# Designing a minibinder for a periplasmic heavy metal sensor

A phenylalanine sits at the start of a helix in our target, a periplasmic heavy metal sensor from the Bacteroidota/Chlorobiota group. Beside it is a second phenylalanine, followed by a stretch rich in lysine and arginine.

Target sequence: MNTKIFLVSILLTVTTLLSAQDKISLTEVEKVREYLSLNDSQYNSIKKYVTEIESILDEDKRIIEDLKKRVMNDDEPGFFEKIKAKRGRDDRVSKIKDLKKKIERQLNDEQKEKYKNIIKPDLQGLSKEEIFGPEK

The starting binder has 69 residues and meets this site with two helices.

Starting sequence: SSRELDFEILLQFVDKNPPEVDRAIKGFDEETAGDPEKAEKLSEELDKKFMPKFMIFRKEVLAILEALQ

The two are predicted to dock like this:
């Protein structure tokens, strides 16, 4: 095997492996600290905001799991309960959006560019399936 | 279907973000914390309070949709 061809093949393999690295999740605060090279002030603020996001997501998960159990048991949520579920999800979506903005504001321009590669939690508006269950 | 249309109208009703809805949710959470019987009873009362408001809004939405045909 030609040595130059072999070395080029190794370099291409290494480059491909680096390109296929798993993206970092925003909730992995220690990895985010290293990846963005956060200073102590940024790290402390971002850690606090991530903790708040996780708390909101946990609350939402508990609420949705309860709704799904009720629907599966033919205990469809009542009218006010649907209003409350919709408004509550919207509030949690808005709070998470605001917290993500607060995190971004801690970052300089170079960090913001890298921040685009971080997987951020996302919470969607309330769906019909979450209230009525699957249609089948 | 009418079930799906009613859900979309409900979303719009809540999206108007009426102050009375937010007050009702806050009052519900405060009054019923940890008491399932109070939660069920108050939920039924709030159904009765909000259903007429929703039906007025629903009528208005349906009139607009009919006019657009």

All structures and binding effects here are computed, and it would take experiments to confirm them. Every change is made to the binder, and each candidate is compared with the best design so far.

## 1. Arg3 and Val14

In the first helix, tryptophan goes in place of Arg3 and glutamate in place of Val14. Arg3 forms a salt bridge with target Glu76 and touches Phe132, while Val14 rests against target Ile83, Lys86 and Arg87.

The candidate is predicted to bind far worse, with no reliable placement on the target. Burying a charge beside Ile83 may be costly, though either change could be responsible.

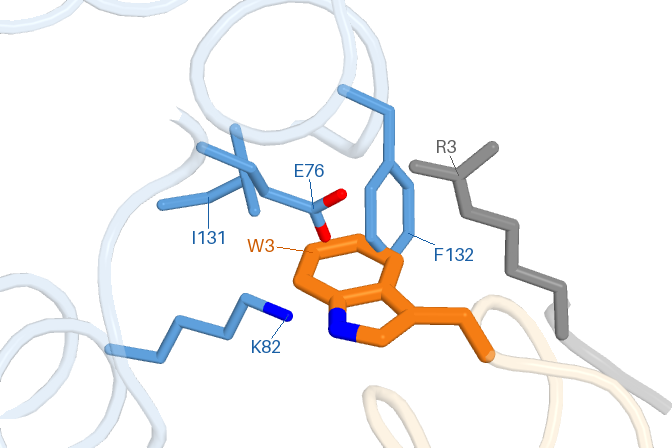
Tryptophan in place of Arg3, overlaid on the earlier pose near target Glu76 and Phe132, with the old side chain gray, the new one orange and target residues blue. Throughout, dashed lines are the polar contacts of just the one model drawn; the text goes by what most predictions agree on, which may be fewer bonds.

## 2. Ala24 and Asp47

This candidate has isoleucine in place of Ala24, which touches target Phe80, and phenylalanine in place of Asp47. From the second helix, Asp47 contacts target Phe79 and hydrogen-bonds to the backbone of Phe80.

The modelled interaction gets much weaker, and its geometry is uncertain. One plausible cause is that a phenylalanine side chain cannot supply that hydrogen bond.

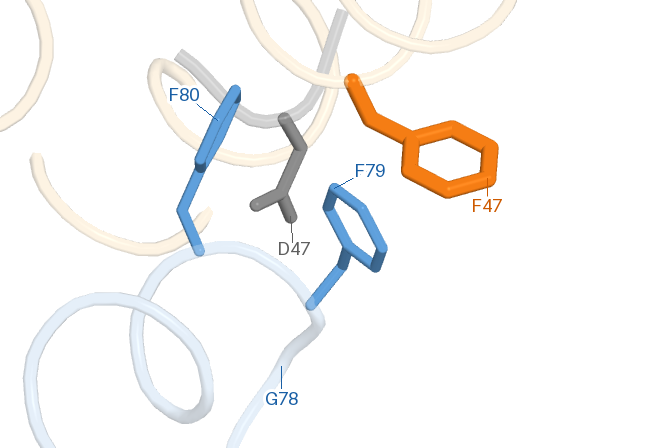
Phenylalanine in place of Asp47, near target Gly78, Phe79 and Phe80.

## 3. Ala24 and Phe28

Arginine goes in place of Ala24 and proline in place of Phe28. Both original residues lie against target Phe80, and Phe28 also meets Lys84.

The pair is predicted to destabilize the complex greatly. The binder shifts, with Arg24 still touching target Phe80 but Pro28 making no lasting contact. Proline removes an aromatic surface and probably disturbs the helix too.

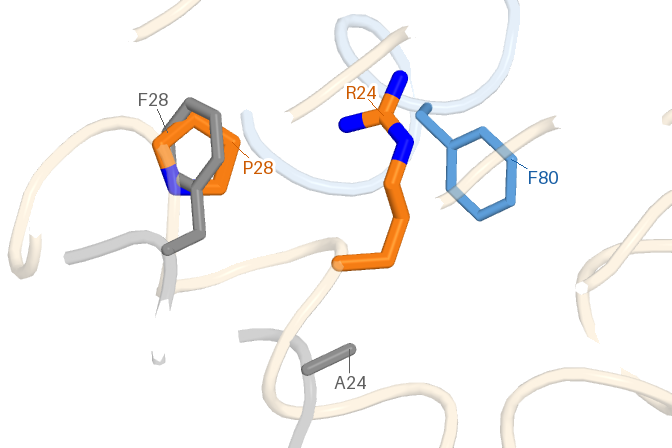
Arginine in place of Ala24 and proline in place of Phe28 near target Phe80, with the old binder overlaid on the new pose.

## 4. Phe7 and Asn17

Next come histidine in place of Phe7 and serine in place of Asn17. Phe7 nestles among target Ser127, Lys128, Ile131 and Phe132, and Asn17 hydrogen-bonds to target Arg87.

Predicted binding is about the same, so the starting design stays. His7 keeps only Lys128 and Phe132, and Ser17 has no stable partner. New contacts may compensate, including a salt bridge from binder Glu8 to target Lys128.

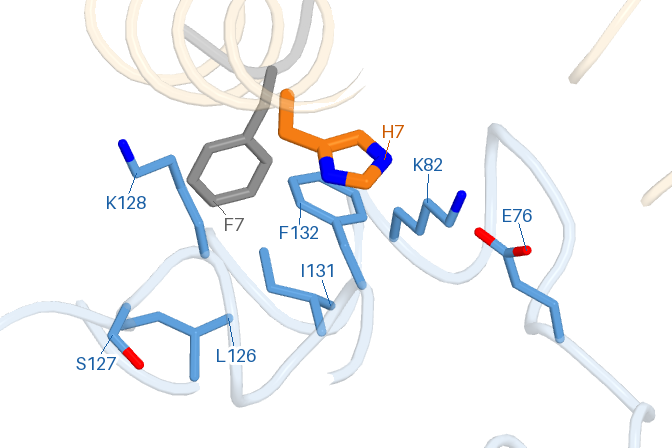
Histidine in place of Phe7, near target Ser127, Lys128, Ile131 and Phe132.

## 5. Phe7 and Asp47

Here methionine goes in place of Phe7, beside target Ile131 and Phe132, and tryptophan in place of Asp47, the partner of target Phe80's backbone.

These changes are predicted to diminish binding sharply, leaving no trustworthy pose. Both large aromatics tried at position 47 accompany steep losses, suggesting a need for something small and polar.

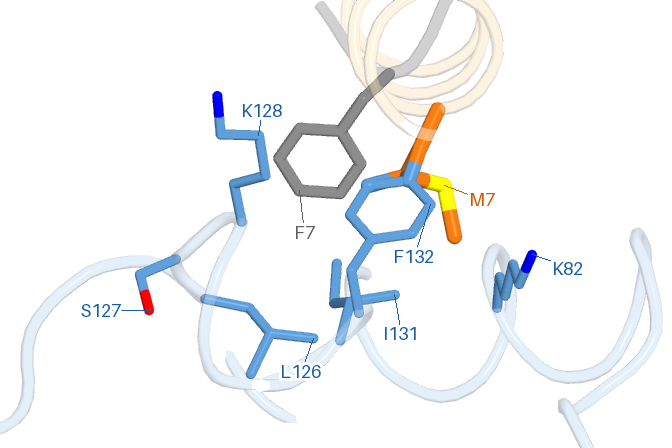
Methionine in place of Phe7, near target Lys128, Ile131 and Phe132.

## 6. Asp29 and Phe50

Phenylalanine in place of Asp29 comes with glutamine in place of Phe50. Asp29 makes a salt bridge to target Lys84, and Phe50 leans on target Phe80.

Predicted binding is far worse, and the binder's position is unresolved. Losing the charge pair, the contact between rings or both could explain it.

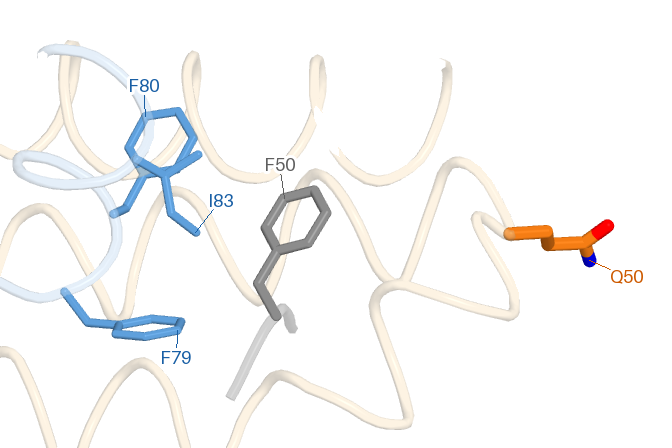
Glutamine in place of Phe50, overlaid on the earlier pose near target Phe79, Phe80 and Ile83.

## 7. Leu10 and Leu11

This candidate puts methionine in place of Leu10 and glycine in place of Leu11. Leu10 touches target Phe79, Lys82 and Ile83, while Leu11 touches Lys86.

The modelled interaction is essentially unchanged, and neither change is kept. Met10 retains Lys82 and Ile83 but loses Phe79, and Gly11 only grazes Lys86. Leucine's bulk at position 11 appears dispensable.

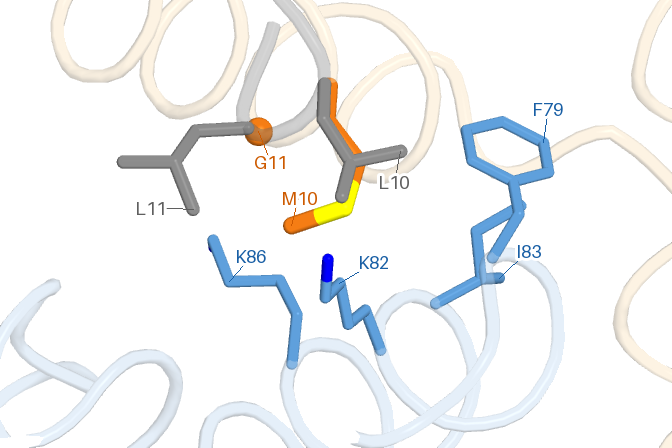
Methionine in place of Leu10 and glycine in place of Leu11, near target Phe79, Lys82, Ile83 and Lys86.

## 8. Ala33 and Met51

Proline goes in place of Ala33, a loop residue with no regular target contact, and glycine in place of Met51, which lies against target Phe79.

A large destabilization of the complex is predicted, with no dependable pose. Glycine may uncover Phe79 and loosen the second helix, while proline could distort the loop.

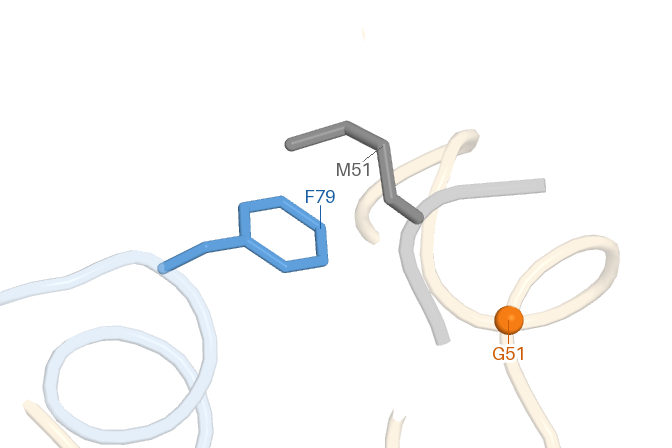
Glycine in place of Met51, overlaid on the earlier pose near target Phe79.

## 9. Arg3 and Val14

The changes are lysine in place of Arg3, which meets target Glu76 and Phe132, and methionine in place of Val14, which meets Ile83, Lys86 and Arg87.

This candidate is predicted to bind worse. Lys3 hydrogen-bonds to target Phe132's backbone but lacks the Glu76 salt bridge. Met14 keeps valine's partners, yet binder Asp15 loses its bridge to target Lys86, perhaps because the longer methionine nudges its neighbors.

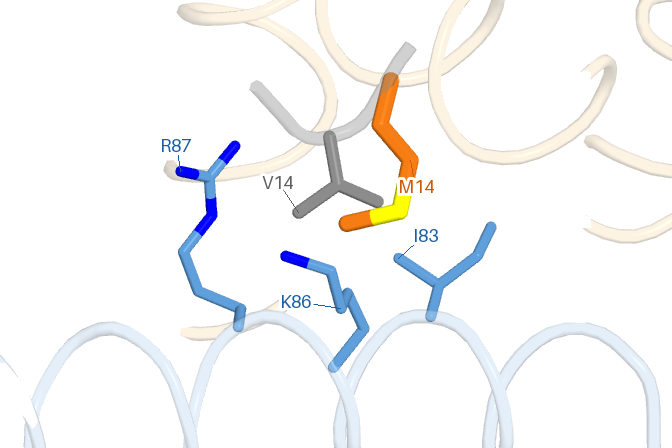
Methionine in place of Val14, near target Ile83, Lys86 and Arg87.

## 10. Phe7 and Phe50

Leucine goes in place of Phe7, at the target patch around Ile131, and tyrosine in place of Phe50, against target Phe80.

The modelled interaction gets weaker. Leu7 loses target Ser127, Tyr50 contacts Phe79 instead of Phe80, and binder Asn17 loses its hydrogen bond to Arg87. Tyrosine's hydroxyl may suit this greasy spot poorly, though its effect is not isolated.

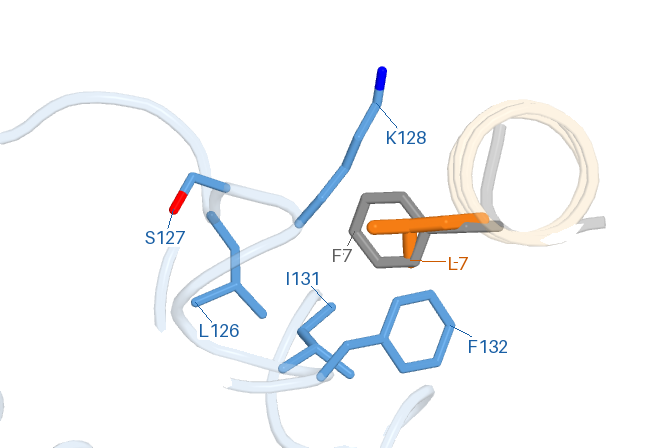
Leucine in place of Phe7, near target Ser127, Lys128, Ile131 and Phe132.

## 11. Leu11 and Ile25

Tyrosine in place of Leu11 is paired with alanine in place of Ile25. Leu11 contacts target Lys86, and Ile25 spans Phe80, Lys84 and Arg87.

Together they are predicted to diminish binding. Tyr11 keeps Lys86 and reaches target Leu126, but Ala25 merely brushes Phe80 and Lys84, and binder Asn17's hydrogen bond disappears. The lost isoleucine packing probably outweighs the gain.

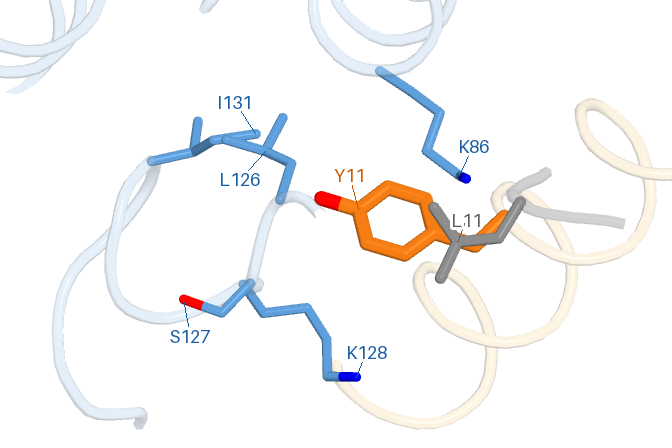
Tyrosine in place of Leu11, near target Lys86 and Leu126.

## 12. Arg3 and Phe13

This candidate has tryptophan in place of Arg3, the partner of target Glu76 and Phe132, and alanine in place of Phe13, which only skims target Ile83.

It is predicted to bind much worse, and no clear pose emerges. Tryptophan at position 3 is again a suspect, but removing Phe13 could also hollow out the binder's core.

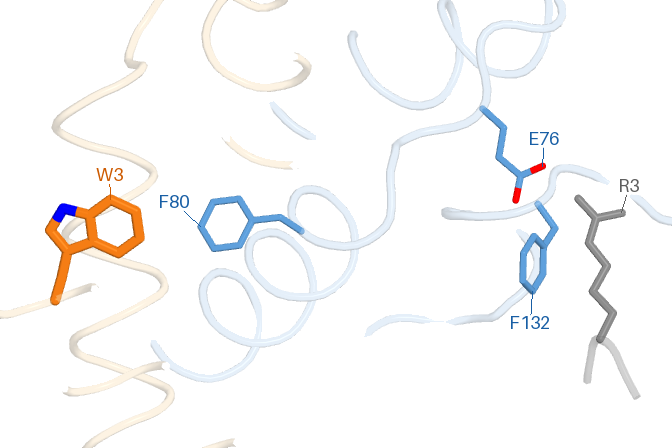
Tryptophan in place of Arg3, overlaid on the earlier pose near target Glu76, Phe80 and Phe132.

## 13. Leu10 and Asp47

Phenylalanine goes in place of Leu10, which touches target Phe79, Lys82 and Ile83, and serine in place of Asp47, which touches Phe79 and bonds to Phe80's backbone.

The pair is predicted to boost binding, and both changes carry forward. Phe10 keeps leucine's partners and adds target Lys86 and Ile131. Ser47 hydrogen-bonds to the backbones of both Phe79 and Phe80. Binder Arg3 also trades its Glu76 bridge for backbone bonds to target Phe132 and Gly133. Fuller packing and a neater cap on the target helix may both help.

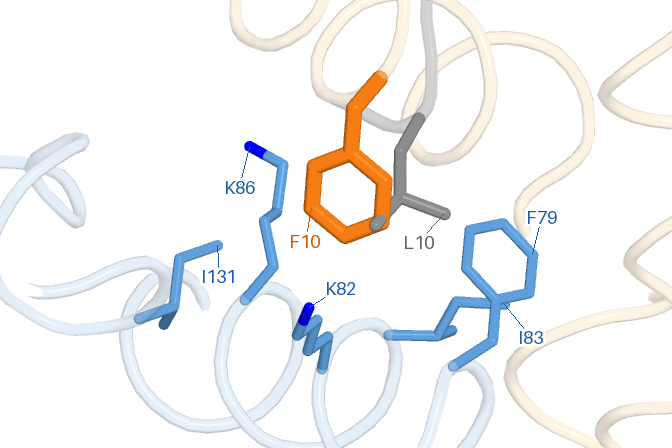
Phenylalanine in place of Leu10, near target Phe79, Lys82, Ile83, Lys86 and Ile131.

## 14. Asp15 and Phe50

Next are glutamate in place of Asp15 and isoleucine in place of Phe50. Asp15 pairs with target Lys86, close to the similarly charged Asp90. Phe50 now contacts target Phe79, Phe80 and Ile83.

The modelled interaction becomes far weaker, without a credible pose. Glutamine, tyrosine and isoleucine at position 50 all accompany losses, suggesting a preference for phenylalanine, although none is tested alone.

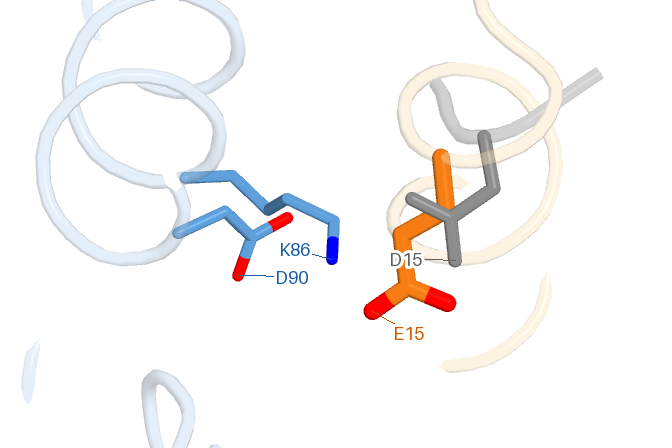
Glutamate in place of Asp15, overlaid on the earlier pose near target Lys86 and Asp90.

## 15. Leu11 and Pro18

Asparagine goes in place of Leu11, beside target Lys86, and alanine in place of Pro18, which has no consistent target contact.

These changes are predicted to stabilize the complex, and both join the best design so far. Asn11 still touches Lys86, and Ala18 just reaches target Arg87. The contacts hardly explain the gain, but removing a proline may steady the first helix.

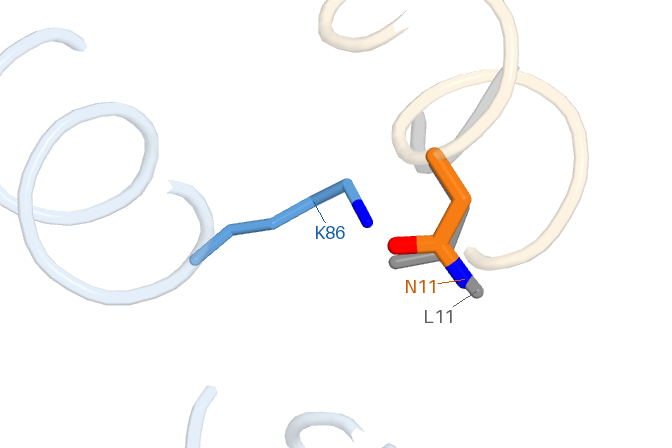
Asparagine in place of Leu11, near target Lys86.

## 16. Pro19 and Asp29

Glutamate goes in place of both Pro19, which has no lasting target contact, and Asp29, which pairs with target Lys84.

Predicted binding holds about level, and neither change is kept. Neither glutamate engages the target steadily, so the Lys84 salt bridge may be dispensable, unless the proline's removal offsets its loss.

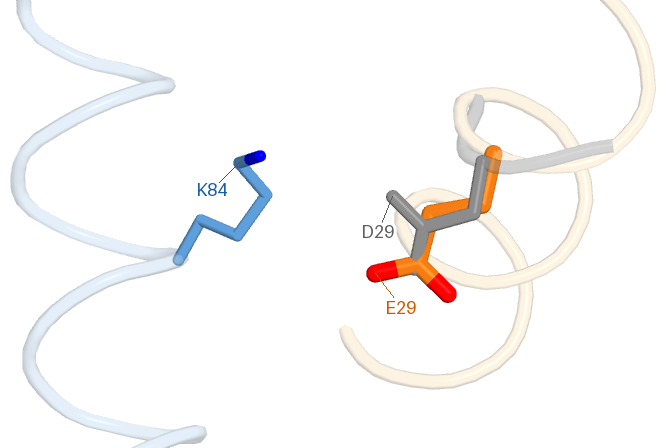
Glutamate in place of Asp29, near target Lys84.

## What this target wants from a binder

The overall best is candidate 15, which carries Phe10, Asn11, Ala18 and Ser47. It is predicted to bind far better than the start, with a confidently modelled interface.

Final sequence: SSRELDFEIFNQFVDKNAPEVDRAIKGFDEETAGDPEKAEKLSEELSKKFMPKFMIFRKEVLAILEALQ

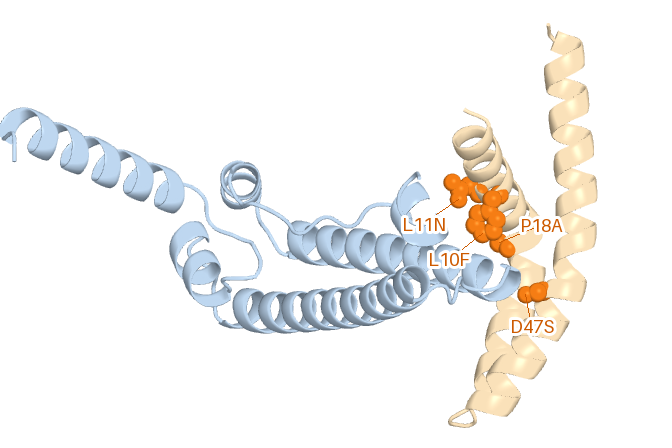
The final complex, with the target pale blue, the binder pale orange and side chains that differ from the start as orange spheres.

The predictions favor a hydrophobic cradle around target Phe79, Phe80 and Ile83. The binder builds it from phenylalanines at positions 10, 28 and 50, supported by Val14, Ile25 and Met51. At its edge, they favor a small hydrogen-bonding residue at position 47 to meet the target's backbone.

Binder Arg3 and Phe7 cover the patch around target Phe132, while binder Glu4, Asp15, Asp22 and Asp29 pair with target Lys128, Lys86, Arg87 and Lys84. Position 11 seems tolerant, and position 18 may prefer a helix-friendly residue.

Because the changes come in pairs, the cautions are inferences. The predictions argue against bulky aromatics at 47, tryptophan at 3, a negative charge at 14, proline at 28, replacing Phe50, and trimming the side chains at 25 or 51.